A proline, set in a helical stretch and touched by both the CDR2 and CDR3 loops of a nanobody, was the landmark of this site. It belonged to the target, a stress-response A/B barrel domain-containing protein from Tremellomycetes. All structures and binding outcomes described here were computed predictions, and none was measured.

Target sequence: MNPVTHIVSFKFNAKASADDQAGLYRALLNLKDACKKDGKPYILSAKGGRQISKEPFHHDMQIGFILEFASSEDLDYYCDHDEAHQAFIKEWAVPERGICDGVVVLDFEEGWKGA

Starting nanobody: QVQLVESGGGSVQAGGSLRLSCAASGNTSSIKTWGWFRQAPGKEREGVAALVPVYDITYYADSVKGRFTVSLDNAKNTVYLQMNSLKPEDTALYYCAASPYQLWLGMLREELYNYWGQGTQVTVSA

The predicted pose of the binder on its target:
């Protein structure tokens, strides 16, 4: 099983307060501790920060995160079954919360050889 | 492959109600998001309502909030759109759509939906 890197970034709603933005940041990083599979943490690492690139190719994303998983099965569990992840989405990311206007997700495995 | 078949369209006077149904067949376990879209004559197709079962999330276009309700009968693989307090501007061809992705953002963006029904006509007379 190959490790998987999960990259996620958000664009904030123009009306999202600084407190909402900071809350999302802390809540997402806390998923490393809160997400459990069979009672045990399974996210290998989590980091994030504000978008600070001077290059124009950020597509209006304002904050980014990198999470590492041991396998695609662990990433699938995170996306499909993890209750802490689901609670994060409902509290911070859904349109009804008025915090996020956009998201970009990239998932990849190292060692791809072009075939 | 997923096939979607809408039913329940028809004509009603303003203020009336209709209930649309959309039955899914084929690889229905792959459906993660259900959506309703509509296209009025001379206009672009627009999102109306969506449902993401795993998150228990529904989302509605501003123009239908409080009047329309989307629901799912998981056992029958059938999504419904209850349309109350209908207005002439609700007249459109209504489409059922499905996505293999959990669309907790962008739920009304038609480009994120992979499967589409042929549509059912709703006509609301003044």
């Amino acid at each position: 099983m190959n490790p998987v890197t999960h990259i996620v970034s958000f664009k904030f709603n123009a009306k999202a307060s600084a407190d909402d933005q900071a809350g999302l940041y802390r809540a997402l990083l806390n998923l490393k501790d809160a997400c459990k599979k069979d009672g045990k943490p399974y996210i290998l690492s989590a980091k994030g920060g504000r978008q600070i690139s001077k290059e124009p190719f950020h597509h209006d994303m304002q904050i980014g995160f990198i999470l590492e998983f041991a396998s695609s099965e662990d990433l699938d569990y995170y996306c499909d079954h993890d209750e802490a992840h689901q609670a994060f989405i409902k509290e911070w990311a859904v349109p009804e919360r008025g915090i996020c206007d956009g998201v970009v997700v990239l998932d990849f495995e190292e060692g791809w050889k072009g075939a | 492959q997923v096939q979607l078949v809408e039913s329940g369209g028809g004509s009603v006077q303003a203020g009336g109600s209709l209930r649309l149904s959309c039955a899914a067949s084929g690889n229905t376990s792959s459906i993660k998001t259900w959506g309703w879209f509509r296209q009025a004559p001379g206009k672009e197709r627009e999102g109306v309502a969506a449902l993401v079962p795993v998150y228990d999330i529904t989302y509605y276009a501003d123009s239908v909030k409080g009047r329309f309700t989307v629901s799912l009968d998981n056992a029958k693989n059938t999504v419904y759109l209850q349309m109350n307090s209908l207005k002439p501007e609700d007249t459109a061809l209504y489409y059922c759509a499905a996505s293999p992705y959990q669309l907790w953002l962008g739920m009304l963006r038609e480009e994120l939906y992979n499967y589409w029904g042929q549509g059912t006509q709703v006509t609301v007379s003044a």

Numbering runs sequentially along each chain and follows no antibody scheme. Each mutant was built on and compared with the incumbent, the best design so far, which at first was the starting nanobody.

## Mutant 1: Y55D+Y59F

Y55D+Y59F left the binder's predicted hold on the target looser than the incumbent's. In CDR2, Y55 had rested against target Q86 and I89 and hydrogen-bonded to the C79 backbone, while Y59 covered target P95 and E96. The mutant could not be placed reliably. Trading a packed ring for a short, charged aspartate was a plausible cause, but neither change was tested alone.

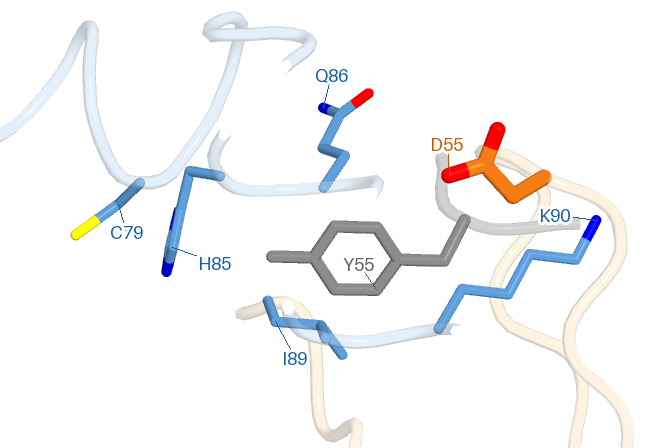
Y55D beside target C79, Q86 and I89, with the old side chain gray, the new one orange and target residues blue. Here and below, any dashes link polar atoms that lie close in one sampled model; a bond that most other predictions lack is treated as absent in the text.

## Mutant 2: I57F+T58A

The sequence containing I57F+T58A was predicted to bind about as tightly as the incumbent, and was not kept. Phenylalanine shifted this CDR2 contact from target K90 and V94 to V94, P95 and E96, while alanine gave up only a glancing touch on E96. Nearby, binder V54 and Y55 gained packing but Y55 lost its hydrogen bond, so the effects may have cancelled.

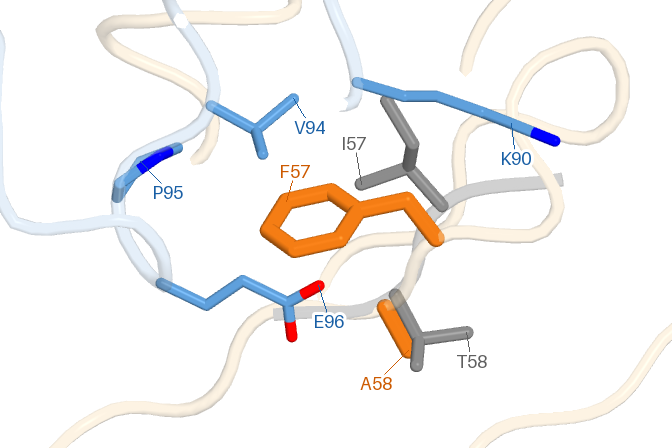
I57F+T58A with target K90, V94, P95 and E96.

## Mutant 3: Q102N

The Q102N mutant's computed affinity stayed roughly level, and the incumbent remained. The shorter CDR3 amide lost glutamine's hydrogen bond to the target C79 backbone, and Y55 lost its own. In possible compensation, K32 in CDR1 formed a salt bridge with target D80, and binder V54 met target Q86.

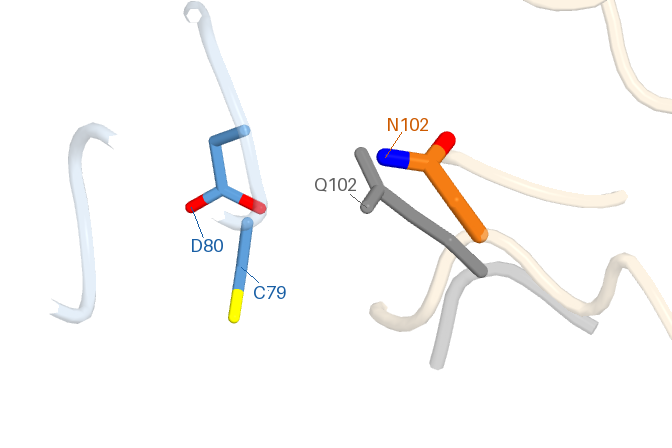
Q102N with target C79 and D80.

## Mutant 4: W104V

Swapping in W104V made the nanobody a weaker predicted binder. The CDR3 tryptophan had covered a hydrophobic patch formed by target F10, I89, A93 and V103. With valine, no dependable binding arrangement emerged. Although also hydrophobic, it was probably too small to span the patch.

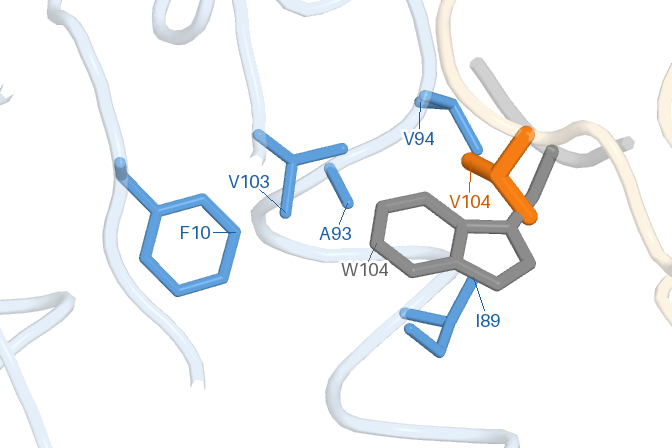
W104V with target F10, I89, A93 and V103.

## Mutant 5: V54H

As for V54H, the nanobody was predicted to bind better, and it became the incumbent. Valine in CDR2 had only grazed target D80 and Q86. Histidine lay against D80 and hydrogen-bonded to its backbone, while its own backbone bonded to Q86. Binder Y55 exchanged its bond to target C79 for packing against K90. A larger, polar side chain seemed to suit this polar part of the site.

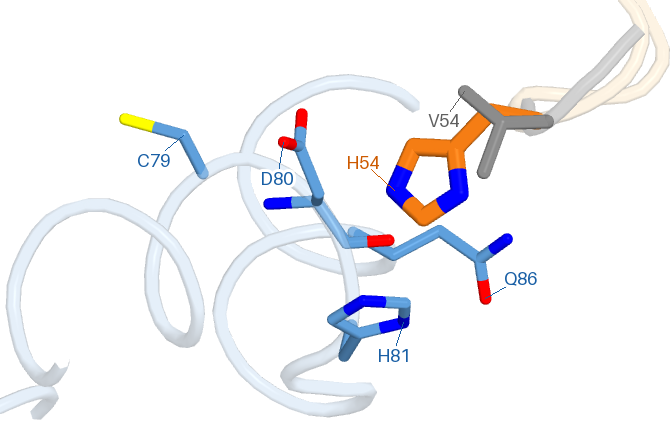
V54H with target C79, D80, H81 and Q86.

## Mutant 6: Y55H

Y55H left the modelled grip far looser than the incumbent's. Tyrosine had lain across target Q86, I89 and K90, and the histidine mutant could not be positioned with confidence. The smaller, more polar ring was presumably a poor substitute against isoleucine and the hydrocarbon stem of lysine.

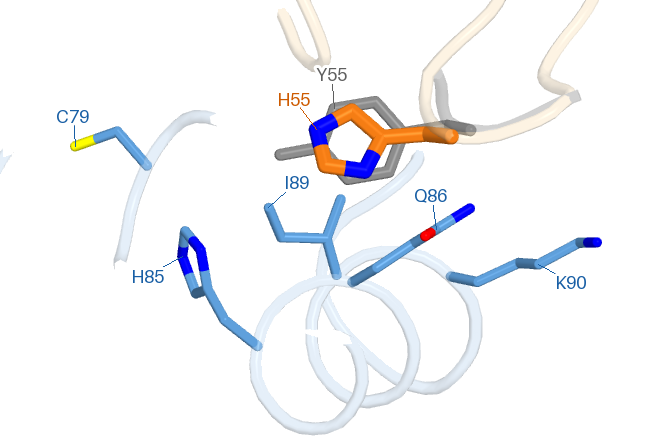
Y55H with target Q86, I89 and K90.

## Mutant 7: G106Y

The sequence containing G106Y bound far more tightly in the prediction and was carried forward. Glycine had made no lasting contact from this CDR3 position. Tyrosine settled against target strand residues G102 and V103 and hydrogen-bonded to the V103 backbone, while binder H54 gained packing on target Q86. A target glycine leaves its backbone accessible, which probably gave the ring a flat surface to cover.

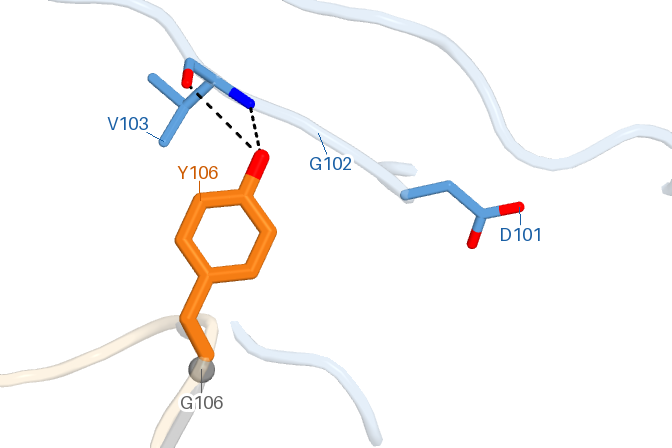
G106Y with target D101, G102 and V103.

## Mutant 8: H54Q

The H54Q mutant's predicted affinity sank below the incumbent's. Glutamine hydrogen-bonded to the target D80 backbone, but lacked histidine's packing against D80 and Q86 and its backbone bond to Q86. Neighbouring Y55 also lost target K90. Polarity alone appeared insufficient without the shape of the ring.

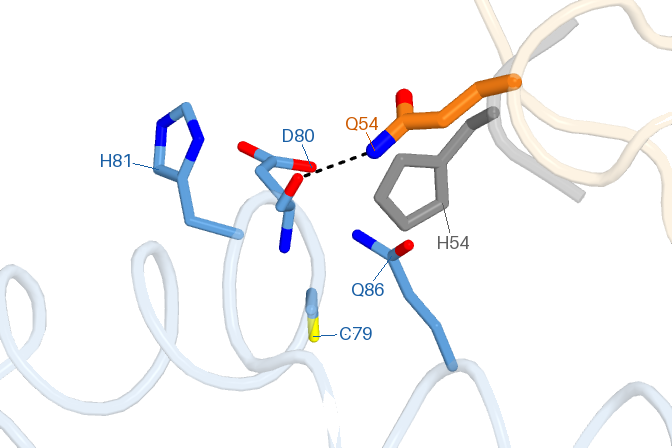
H54Q with target C79, D80, H81 and Q86.

## Mutant 9: L105W

Swapping in L105W produced a far weaker predicted binder. Leucine in CDR3 had touched target P95, G102 and V103. Tryptophan kept these, added C100 and D101, and hydrogen-bonded to the A93 backbone, yet binder Y106 lost its packing on target G102. The bulky ring may have crowded its neighbour, although the contacts alone did not explain so large a drop.

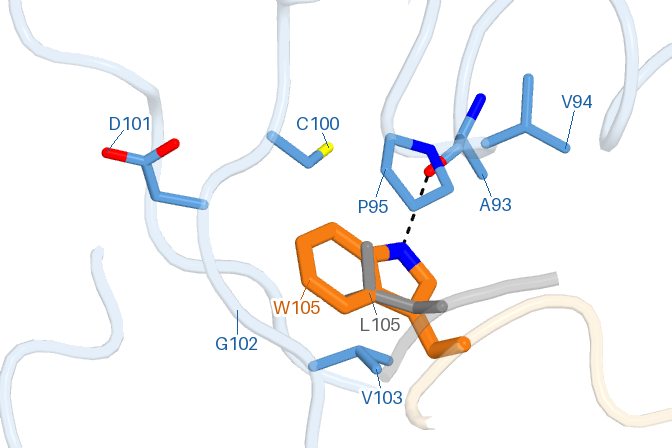
L105W with target A93, P95 and C100 through V103.

## Mutant 10: I57L+Q102N

With I57L+Q102N, the nanobody ended up with better computed binding, and both changes joined the incumbent. L57 retained isoleucine's contact with target V94. N102 hydrogen-bonded to target D80, which glutamine had by then only brushed, and binder K32 gained packing there too. Binder L105 lost target P95. The D80 contacts offered a plausible explanation, but Q102N alone had been neutral in the starting design, so neither change could take sole credit.

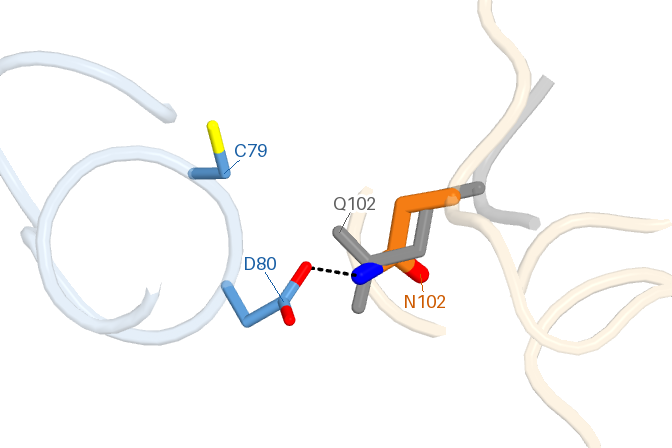
Q102N with target C79 and D80.

## Mutant 11: Y55S+L105R

Y55S+L105R greatly loosened the predicted hold, and no trustworthy arrangement of the complex emerged. Serine removed the ring that had covered target Q86, I89 and K90, while arginine put a charge where leucine had met target G102 and V103. Either could have been responsible.

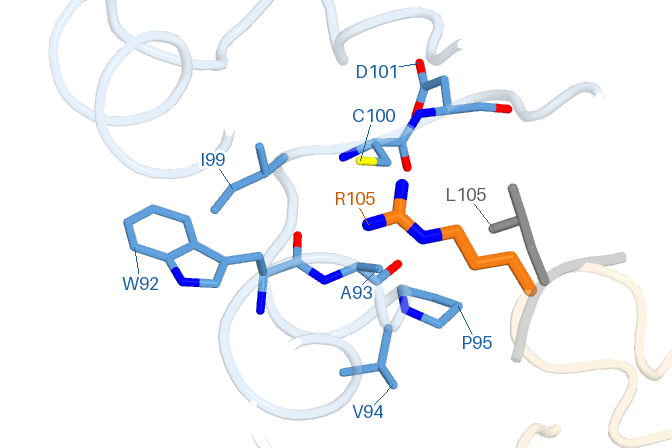
L105R, laid onto the earlier design's pose, with target A93, P95, C100 and D101.

## Mutant 12: K32Y+L105M

The sequence containing K32Y+L105M was modelled as binding far more loosely. Lysine had packed against target D80 and paired with its charge, whereas tyrosine hardly reached it. Methionine kept leucine's contacts and added target P95. CDR2 also rearranged, gaining some contacts while H54 lost target Q86. The missing salt bridge was a reasonable suspect, though its effect was not isolated.

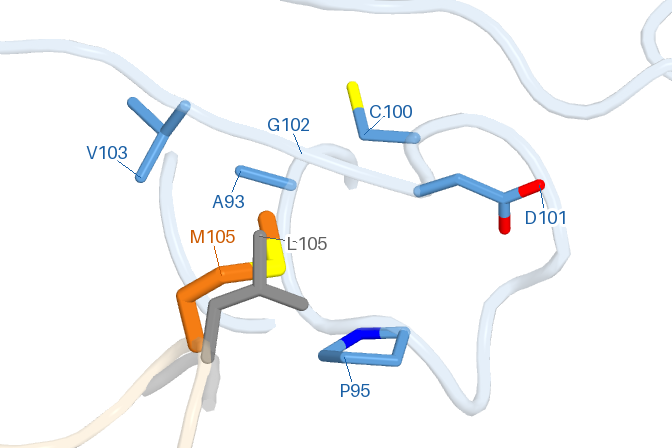
L105M with target P95, G102 and V103.

## Mutant 13: L57K

The L57K mutant's expected affinity fell far below the incumbent's. Leucine had leaned on target V94, while lysine merely skimmed E96. Over in CDR3, Y106 lost its packing against target G102 and V103. A nearby opposite charge apparently could not replace the hydrophobic contact.

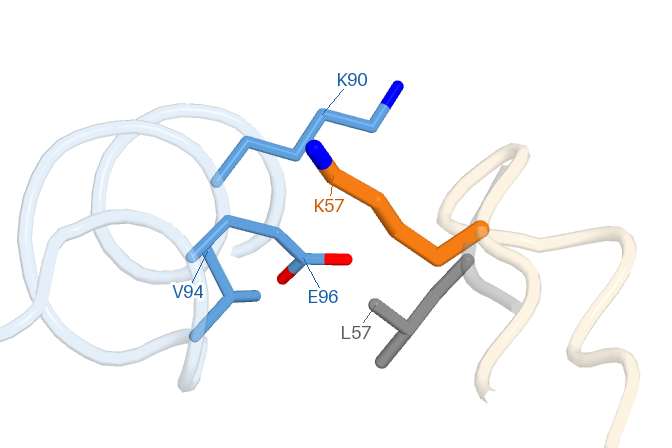
L57K with target K90, V94 and E96.

## Mutant 14: Y55W+L105Y

Swapping in Y55W+L105Y left a much weaker binder in the prediction. W55 kept target Q86 and I89 but exchanged K90 for H85. Y105 spread across more of the target and hydrogen-bonded to its backbone at C100 and D101. Meanwhile, binder K32 and Y106 lost packing on target D80 and G102, respectively. The larger rings may have disturbed more useful contacts than they created.

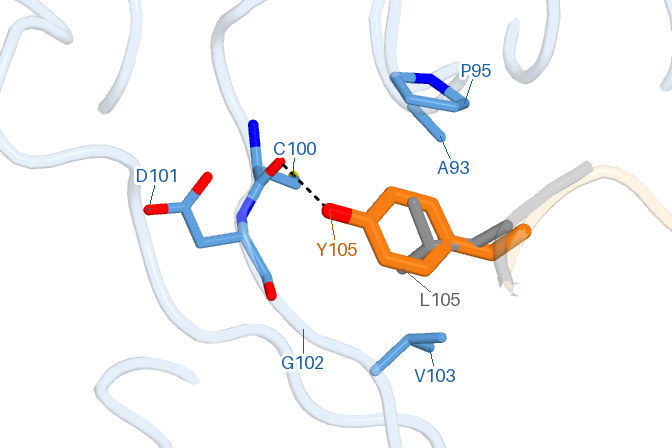
L105Y with target P95 and C100 through V103.

## Mutant 15: Y59G+W104Y

As for Y59G+W104Y, predicted binding ended up about as good as before, and the incumbent stayed. Glycine gave up Y59's contact with target P95, which binder L105 regained. Y104 covered target I89, A93 and V103, missing only F10. Set beside W104V, this suggested that another large aromatic could serve where a small side chain could not.

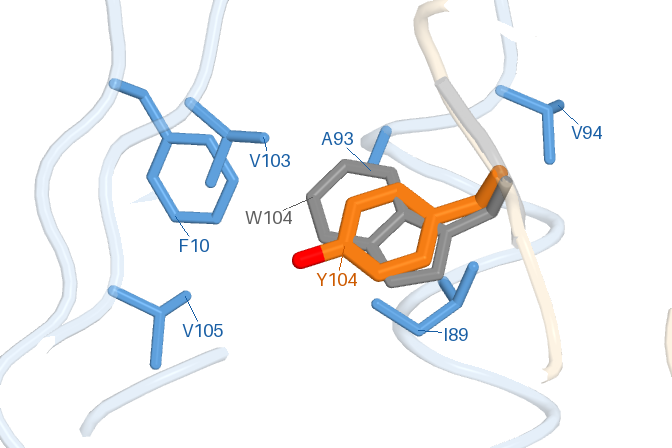
W104Y with target F10, I89, A93 and V103.

## The resulting design

The best design carried V54H+I57L+Q102N+G106Y. It was predicted to bind far better than the start, with a confidently modelled interface.

Final nanobody: QVQLVESGGGSVQAGGSLRLSCAASGNTSSIKTWGWFRQAPGKEREGVAALVPHYDLTYYADSVKGRFTVSLDNAKNTVYLQMNSLKPEDTALYYCAASPYNLWLYMLREELYNYWGQGTQVTVSA

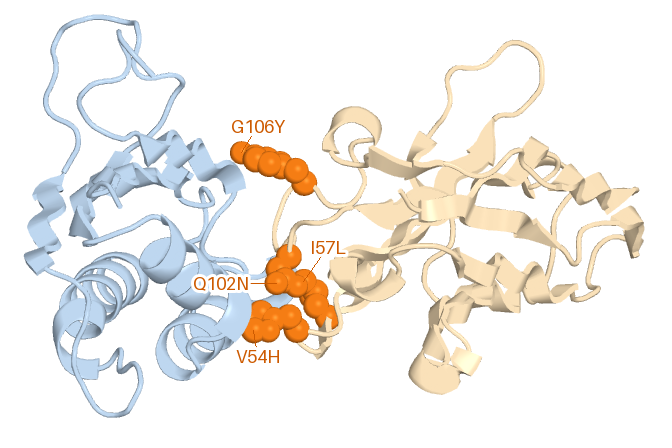
The whole final complex, with the target pale blue, the binder pale orange and side chains that differ from the start as orange spheres.

The predictions favored aromatic coverage across this site: binder Y55 along target Q86, I89 and K90, a large ring at binder position 104 over the hydrophobic patch, and binder Y106 against the target strand at G102 and V103. Around target D80 they favored polar partners, namely the binder's H54 ring, N102 amide and positively charged K32. Binder position 57 did best with a hydrophobic side chain against target V94, and position 105 with leucine, while Y59 appeared less essential.

They disfavored small or more polar replacements at binder position 55, a small side chain at 104, and lysine at 57. Every mutant that replaced L105 fared far worse, although only tryptophan was tested alone. Extra contacts there came with disruption elsewhere, whereas the largest predicted gain came from filling an unused position while preserving the contacts already made.